Substitutions in a minibinder against a lipoprotein

The binder covers two helices of the target, a lipoprotein, and the short loop between them. Glycines and alanines leave parts of this surface low and its backbone accessible, while a glutamate near the loop and lysines at the other end of the site offer charged partners. All structures and binding outcomes here are predictions from modeled complexes, and none is measured.

Target sequence, possibly one domain of the full protein: MKTWLTLPLLVLLLAGCAGKTAYRDSCAAELDAAWKEQSLAEAEGFAGTVSYSKAMALLTGAKTQQQFEAFRGCTQKAQKARFYLRESRAGR

Starting minibinder, 92 residues: GIVELARAIARLPIELIVEELERRRPTDPRELQRIFTTAITTAAYTAQIAVLLAGGDDGDDGDDADDEAERVAIEMAVEAPSRVQEVIRRLQ

In silico complex, binder last:
Amino acid sequence: MKTWLTLPLLVLLLAGCAGKTAYRDSCAAELDAAWKEQSLAEAEGFAGTVSYSKAMALLTGAKTQQQFEAFRGCTQKAQKARFYLRESRAGR
Amino acid sequence: GIVELARAIARLPIELIVEELERRRPTDPRELQRIFTTAITTAAYTAQIAVLLAGGDDGDDGDDADDEAERVAIEMAVEAPSRVQEVIRRLQ
Repeated sequence: MKTWLTLPLLVLLLAGCAGKTAYRDSCAAELDAAWKEQSLAEAEGFAGTVSYSKAMALLTGAKTQQQFEAFRGCTQKAQKARFYLRESRAGR
Repeated sequence: GIVELARAIARLPIELIVEELERRRPTDPRELQRIFTTAITTAAYTAQIAVLLAGGDDGDDGDDADDEAERVAIEMAVEAPSRVQEVIRRLQ
């Protein structure tokens, strides 16, 4: 009886580990979009703005998190970076 | 504190970048923009790593340490490259 309860709990723990990798594709997609937007901001001459500097710090952190398989954090930082890149390109 | 250590470490590569700029005196605007972006990312990466290393292994998932590392990295991405930006302005 008690050994049957440990088996469902083990399955749930494994499902939890799989959930940590659920953001792998979103991390890659957000980073790809952010780097393209960074290239546009740099080409347009916005590289010196405060928003551009914040975006680059967030992209650096997101890439580091991707390498450590912290994909949820990577996705969130990449999304923040895209916001600041849009601000930079808008002259804000 | 951790922030003071991160700031000190982030300045070391900035000083090397400034020295190389003063020696080479590049005038290509695209090269200067890439060097400025590099100074930002180097300062942000260095600060982030310094905060994470100083935090040690506390067995937590690292959300609090990651938030502090992000905050310090953004701060240094805005502040530490100012010397590089000043040199670039003189070369243009």

The binder engages through its second and third helices. On helix 2, Gln33 rests against target Glu42, Phe36 covers the target loop, and Thr37 hydrogen-bonds to target Glu42 and Tyr52. Binder Ile40, Thr41, Ala44 and Tyr45 follow the target helix from Tyr52 to Thr60. On helix 3, Asp66 and Glu70 pair with target lysines, while Ile74 and Ala77 add packing. Each step applies one or more substitutions to the parent, the best design so far.

Against the target, L52I+V78T makes for a worse predicted binder, and the parent stays. Binder Leu52 on helix 2 has no steady contact, and isoleucine only grazes target Thr64 and Phe68. On helix 3, Val78 lightly touches target Val50, Ser53 and Lys54, and the more polar threonine no longer reaches Ser53. Some contacts form elsewhere, but binder Thr37 loses its hydrogen bond to target Glu42. The effects of the substitutions cannot be separated.

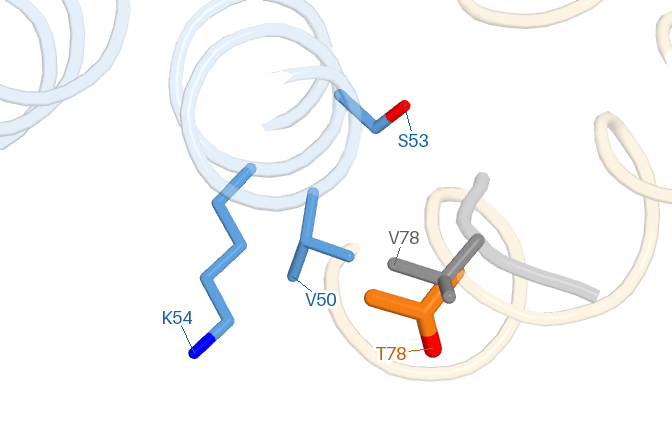
V78T beside target Val50, Ser53 and Lys54, with the old side chain gray, the new one orange and target residues blue. Here and below, any dashes link polar atoms that lie close in one sampled model; the text goes by what most predictions agree on, which may be fewer bonds.

The predicted affinity of Y45L shows no real departure from the parent, which is retained. Tyrosine and leucine at this helix 2 position both lie against target Thr60. A nonpolar side chain seems sufficient for that contact, with little need for the ring or its hydroxyl.

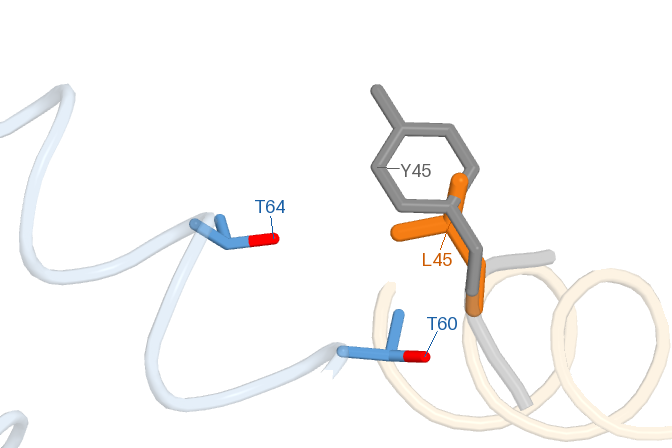
Y45L with target Thr60 and Thr64.

Variant F36L has higher predicted affinity and becomes the parent. Binder Phe36 covers target Ala47 and Gly48, whereas leucine meets only Ala47. Binder Gln33 and Gln48 gain hydrogen bonds to the backbone of target Ala47 and Gly61, respectively, and binder Thr41 reaches target Thr60, although binder Ile74 leaves target Leu58. The smaller side chain may let helix 2 settle more favorably along the target.

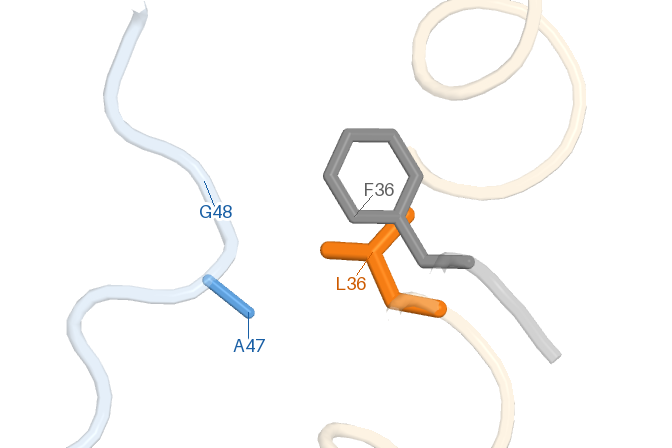
F36L with target Ala47 and Gly48.

With Q33E+T41A, modeled binding comes out far weaker than for the parent, and the pair is dropped. Binder Gln33 sits against target Gly45 and hydrogen-bonds to the backbone of Phe46 and Ala47. Glutamate, which lacks the amide donor, only brushes target Glu42 and Ala47. Shortening binder Thr41 to alanine also loosens its packing against target Met56 and Thr60. Either loss could contribute.

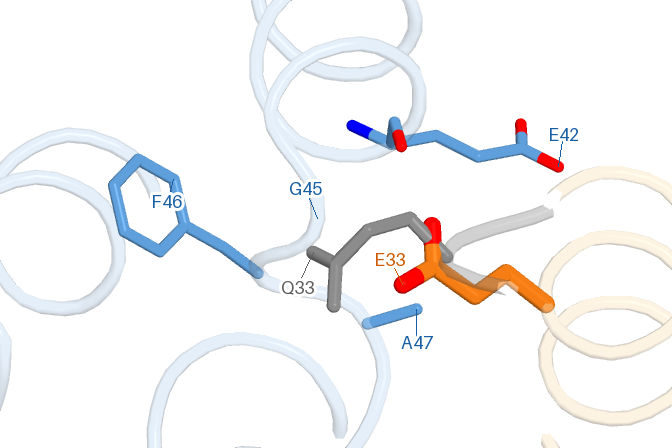
Q33E with target Glu42, Gly45, Phe46 and Ala47.

I49L makes for an essentially unchanged binder in the predictions and is not carried forward. Neither isoleucine nor leucine at this helix 2 position keeps a steady contact with the target, so exchanging these similar side chains probably leaves the interface alone.

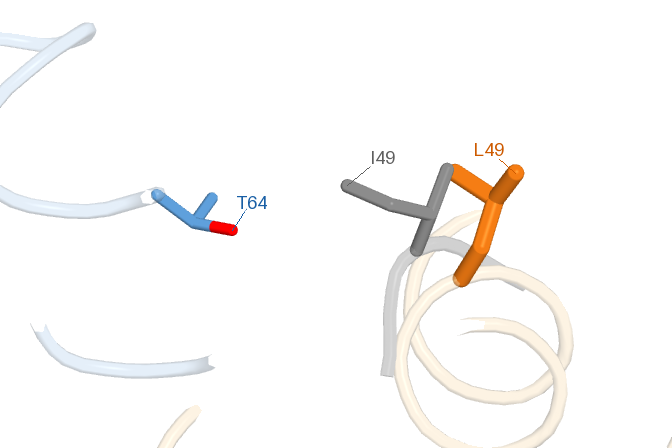
I49L with target Thr64.

For I40L, predicted affinity declines steeply from the parent, so isoleucine stays. Binder Ile40 nestles against target Tyr52 and Met56, but with leucine the binder cannot be placed on the target with confidence. The fit may depend on isoleucine's branch close to the backbone, though there are no reliable new contacts to confirm this.

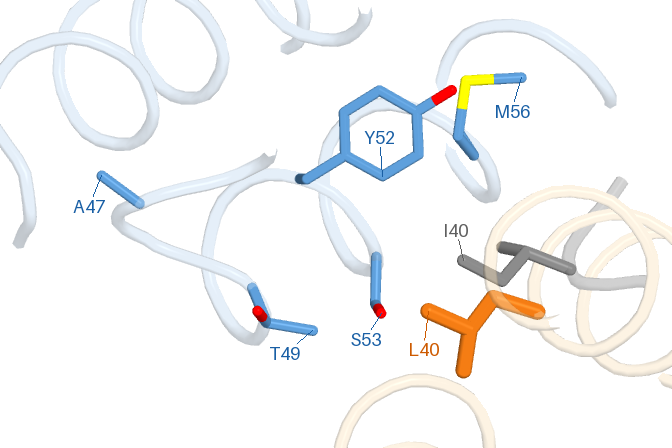
I40L with target Ala47, Thr49, Tyr52, Ser53 and Met56.

Variant Q48Y+V78I has higher computed affinity than the parent, and both substitutions are carried forward with F36L. On helix 2, Gln48 hydrogen-bonds to target Thr64 and the backbone of Gly61, and tyrosine instead packs against those residues. A glycine in a helix leaves a shallow patch that can suit a flat ring. On helix 3, Val78 only skims target Ser53, while the longer isoleucine presses against target Val50 and Lys54. Added packing plausibly explains the gain, but neither substitution can be credited alone.

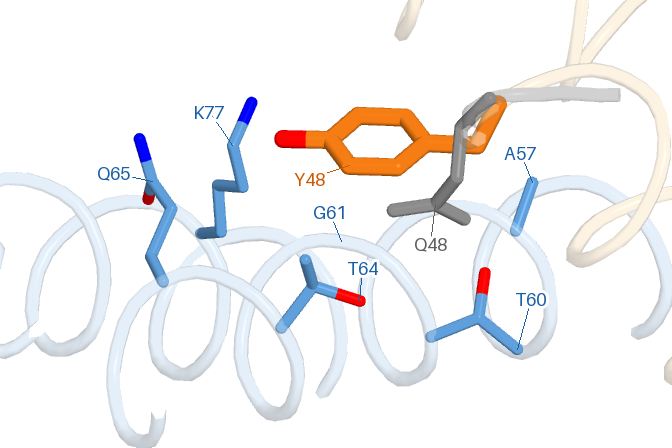
Q48Y with target Ala57, Thr60, Gly61, Thr64, Gln65 and Lys77.

With R34Y, predicted binding comes out much weaker, and the parent stands. Binder Arg34 on helix 2 lies against target Glu42, placing a positive side chain near a negative one. Tyrosine finds no lasting contact. Its neighbor Gln33 also gives up its hydrogen bonds to the target loop and packs against target Glu42, so part of the cost may be indirect.

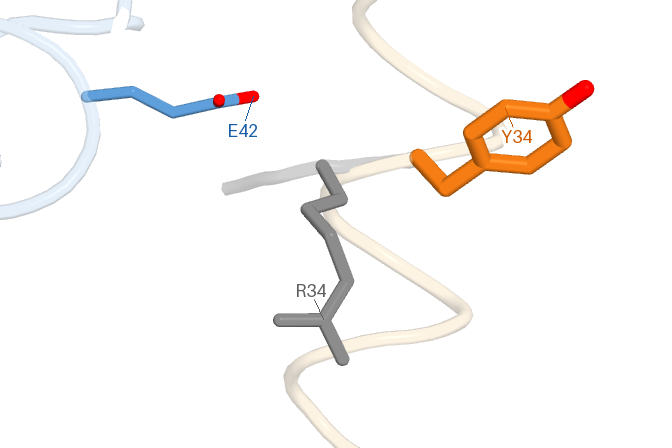
R34Y with target Glu42.

Against the target, Q33H is expected to make a worse binder and is set aside. Histidine packs against target Glu42 and hydrogen-bonds to its backbone. Gone are glutamine's packing against target Gly45 and Ala47 and its bonds to the backbone of Phe46 and Ala47. Contact with the target helix apparently does not replace a hold on the loop.

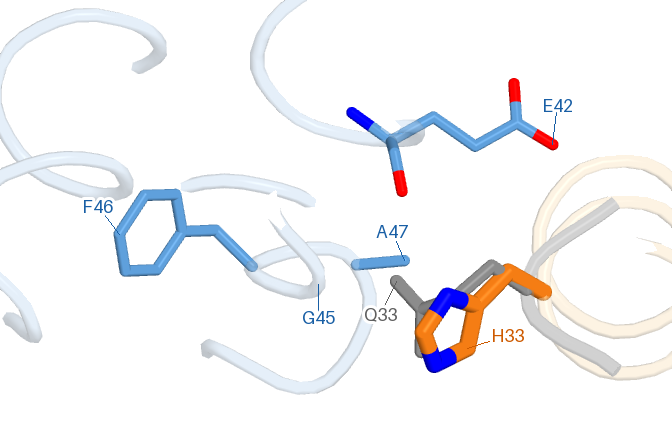
Q33H with target Glu42, Gly45, Phe46 and Ala47.

For Q33E alone, computed affinity declines from the parent, which stays. Glutamate has nearly the shape of glutamine, yet it makes only glancing contact with target Glu42, Gly45 and Ala47. This suggests that the amide's hydrogen bonding matters, and the new charge may also be repelled by target Glu42. The larger drop with Q33E+T41A hints that binder Thr41 contributes too, although the parents differ.

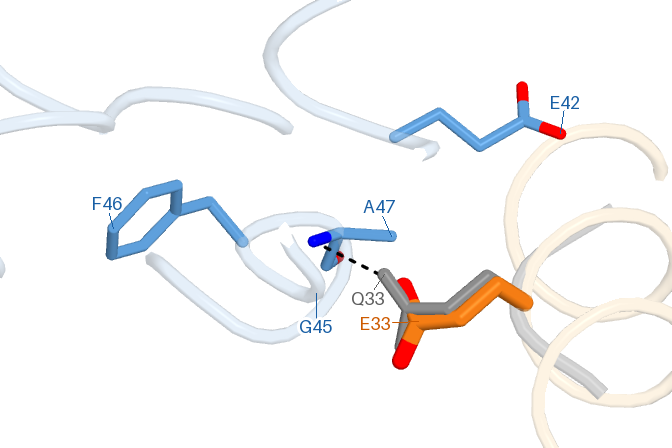
Q33E with target Glu42, Gly45, Phe46 and Ala47.

Variant T42D has higher predicted affinity than the parent and takes its place. Neither threonine nor aspartate at this helix 2 position is in steady contact with the target. Elsewhere, binder Pro81 now packs against target Gly48. A small shift in how the helices sit is possible, but the contacts offer no direct explanation.

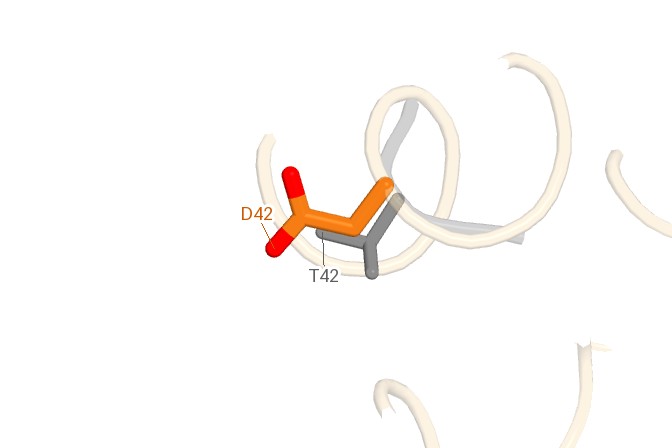
T42D, with no target residue close enough to be drawn.

With T37I, modeled binding comes out weaker than for the parent, so threonine is kept. Isoleucine packs against target Glu42, Ala47 and Tyr52 but has no hydroxyl to maintain the hydrogen bonds to Glu42 and Tyr52. Binder Gln33 also turns from the target loop toward Glu42. Nonpolar bulk seems a poor exchange for a hydroxyl among these polar groups.

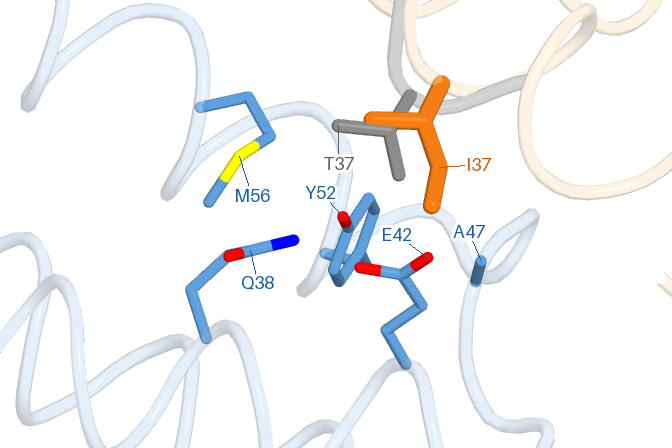
T37I with target Gln38, Glu42, Ala47, Tyr52 and Met56.

Q33F+R34N makes for a worse predicted binder and is not kept. Binder Phe33 lies against target Ala41, Glu42, Phe46 and Tyr52, and binder Asn34 hydrogen-bonds to target Glu42, which arginine touches only lightly in this parent. However, the ring cannot hydrogen-bond to the loop backbone as glutamine does, and binder Thr37 loses its bond to target Glu42. These losses may outweigh the new contacts, with each substitution's share unresolved.

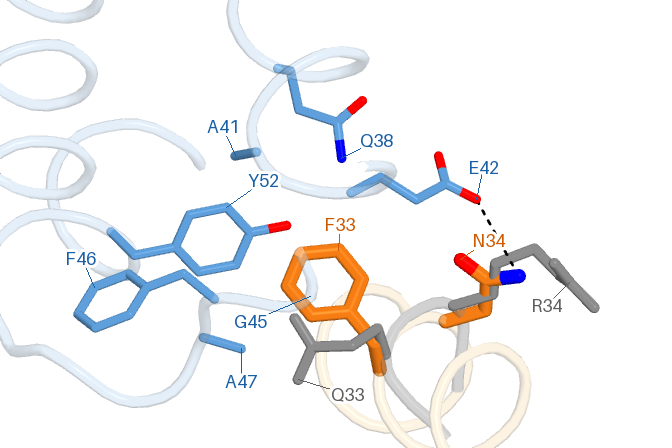
Q33F+R34N with target Gln38, Ala41, Glu42, Gly45, Phe46, Ala47 and Tyr52.

The predicted affinity of T37A falls far below that of the parent, which is retained. Alanine still touches target Glu42 and Tyr52 but bonds to neither, and binder Thr41 loses its packing against target Met56. Together with T37I, this points to the hydroxyl as the important feature. Alanine may fare worse because it also gives up bulk.

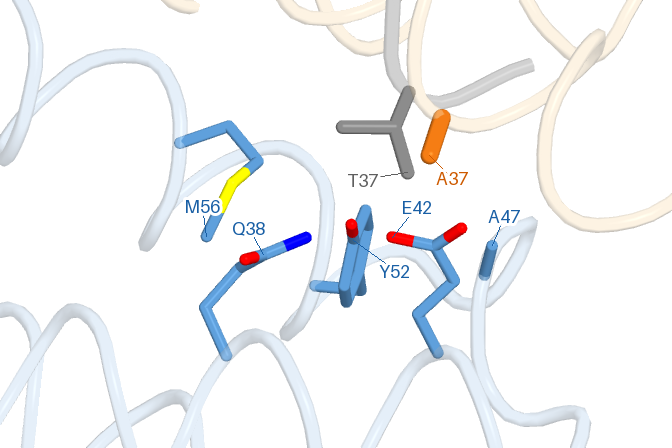
T37A with target Gln38, Glu42, Ala47, Tyr52 and Met56.

Variant D66K has lower computed affinity than the parent and is dropped. Binder Asp66 on helix 3 hydrogen-bonds to target Gln65 and forms a salt bridge with target Lys77. Lysine keeps only a faint contact with Gln65. Reversing the charge removes an attraction and probably adds repulsion from this positive patch.

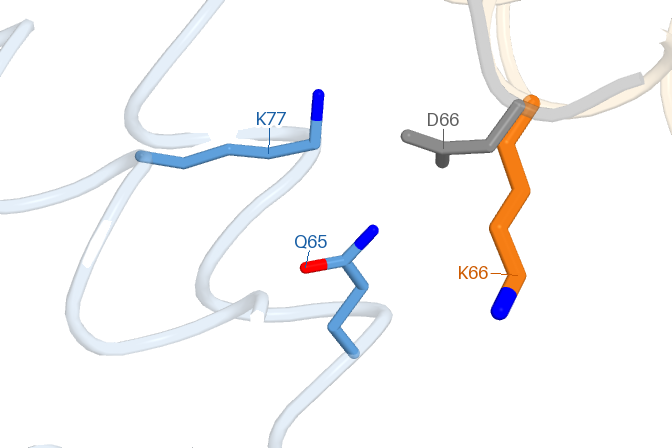
D66K with target Gln65 and Lys77.

With Q33W, predicted binding comes out far weaker, and glutamine stays. Tryptophan rests against target Ala47 but loses the contact with Gly45 and the hydrogen bonds to the loop backbone. Binder Pro81 also leaves target Gly48. Like the other replacements here, it fails to reproduce the amide's bonding, and its size may add to the cost.

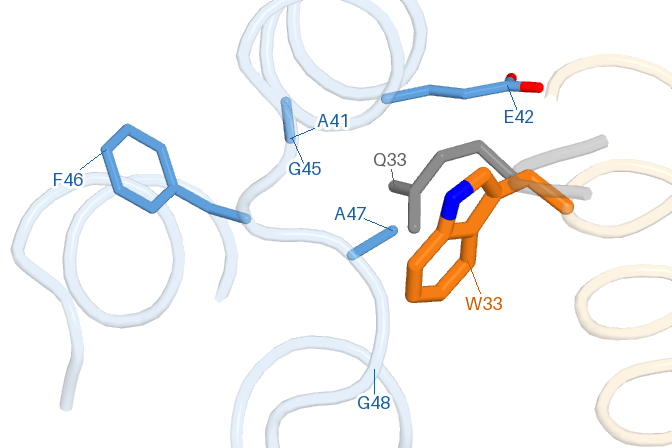
Q33W with target Ala41, Glu42, Gly45, Phe46, Ala47 and Gly48.

Against the target, A44M makes for a much worse predicted binder and is discarded. Binder Ala44 on helix 2 meets target Ala57, a pairing of small side chains that lets helices approach closely. Methionine yields no trustworthy model of the complex. Crowding is a likely cause, inferred from the parent's contact alone.

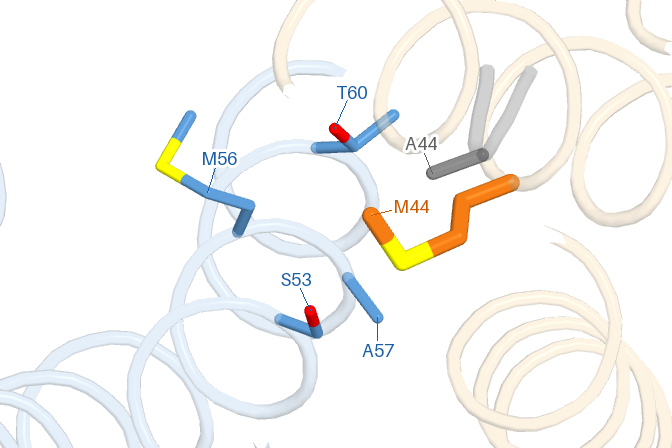
A44M with target Ser53, Met56, Ala57 and Thr60.

For R34S+D66N, computed affinity declines sharply, and the parent stands. Binder Ser34, like arginine, only grazes target Glu42. Binder Asn66 preserves the hydrogen bond to target Gln65 but, being neutral, loses the salt bridge to Lys77. Binder Gln33 also loses its bond to the backbone of target Phe46, and binder Pro81 leaves target Gly48. Both ends of the interface appear to suffer, and neither substitution is isolated.

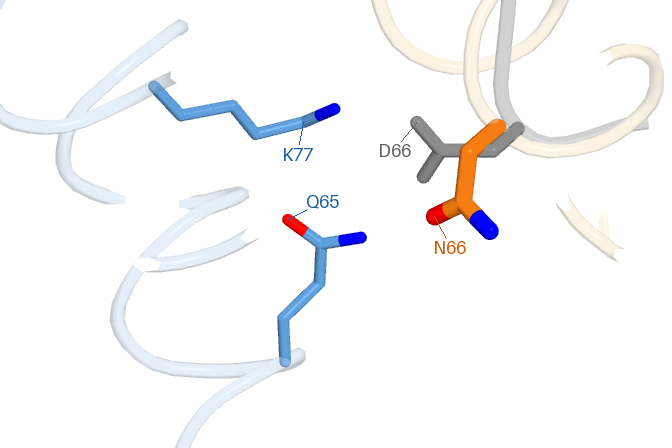
D66N with target Gln65 and Lys77.

The best design overall is F36L+T42D+Q48Y+V78I. It is predicted to bind far better than the starting design, and its interface is modeled with confidence.

Final sequence: GIVELARAIARLPIELIVEELERRRPTDPRELQRILTTAITDAAYTAYIAVLLAGGDDGDDGDDADDEAERVAIEMAIEAPSRVQEVIRRLQ

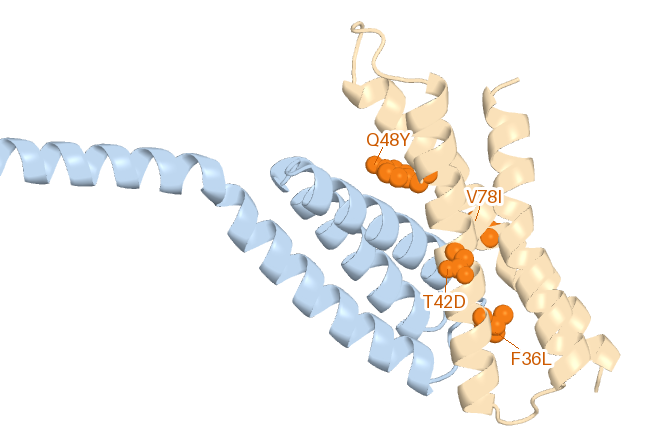
The whole final complex, with the target pale blue, the binder pale orange and side chains that differ from the start as orange spheres.

Around the target loop, the predictions favor precise polar contacts. Binder position 33 needs glutamine's amide for the backbone of target Phe46 and Ala47, and position 37 needs threonine's hydroxyl for target Glu42 and Tyr52. Nearby on the binder, leucine is preferred to phenylalanine at 36, and arginine is best retained at 34.

Along the target helix, the predictions favor a close fit: binder Ile40 against target Tyr52 and Met56, binder Thr41 against target Met56, and a small binder Ala44 opposite target Ala57. Binder Tyr48 over target Gly61 and Thr64 and binder Ile78 against target Val50 are favored as a pair. Aspartate at binder position 42 helps without a direct contact, while positions 45 and 49 tolerate leucine. Facing target Lys77, binder position 66 is best kept acidic, and the untested binder Glu70 also pairs with target Lys77 and Lys80.

On the binder, the predictions argue against acidic or aromatic residues at 33, tyrosine at 34, losing the hydroxyl at 37, leucine at 40, a long side chain at 44 and positive charge at 66. Added packing near the target loop does not appear to repay the loss of hydrogen bonds there.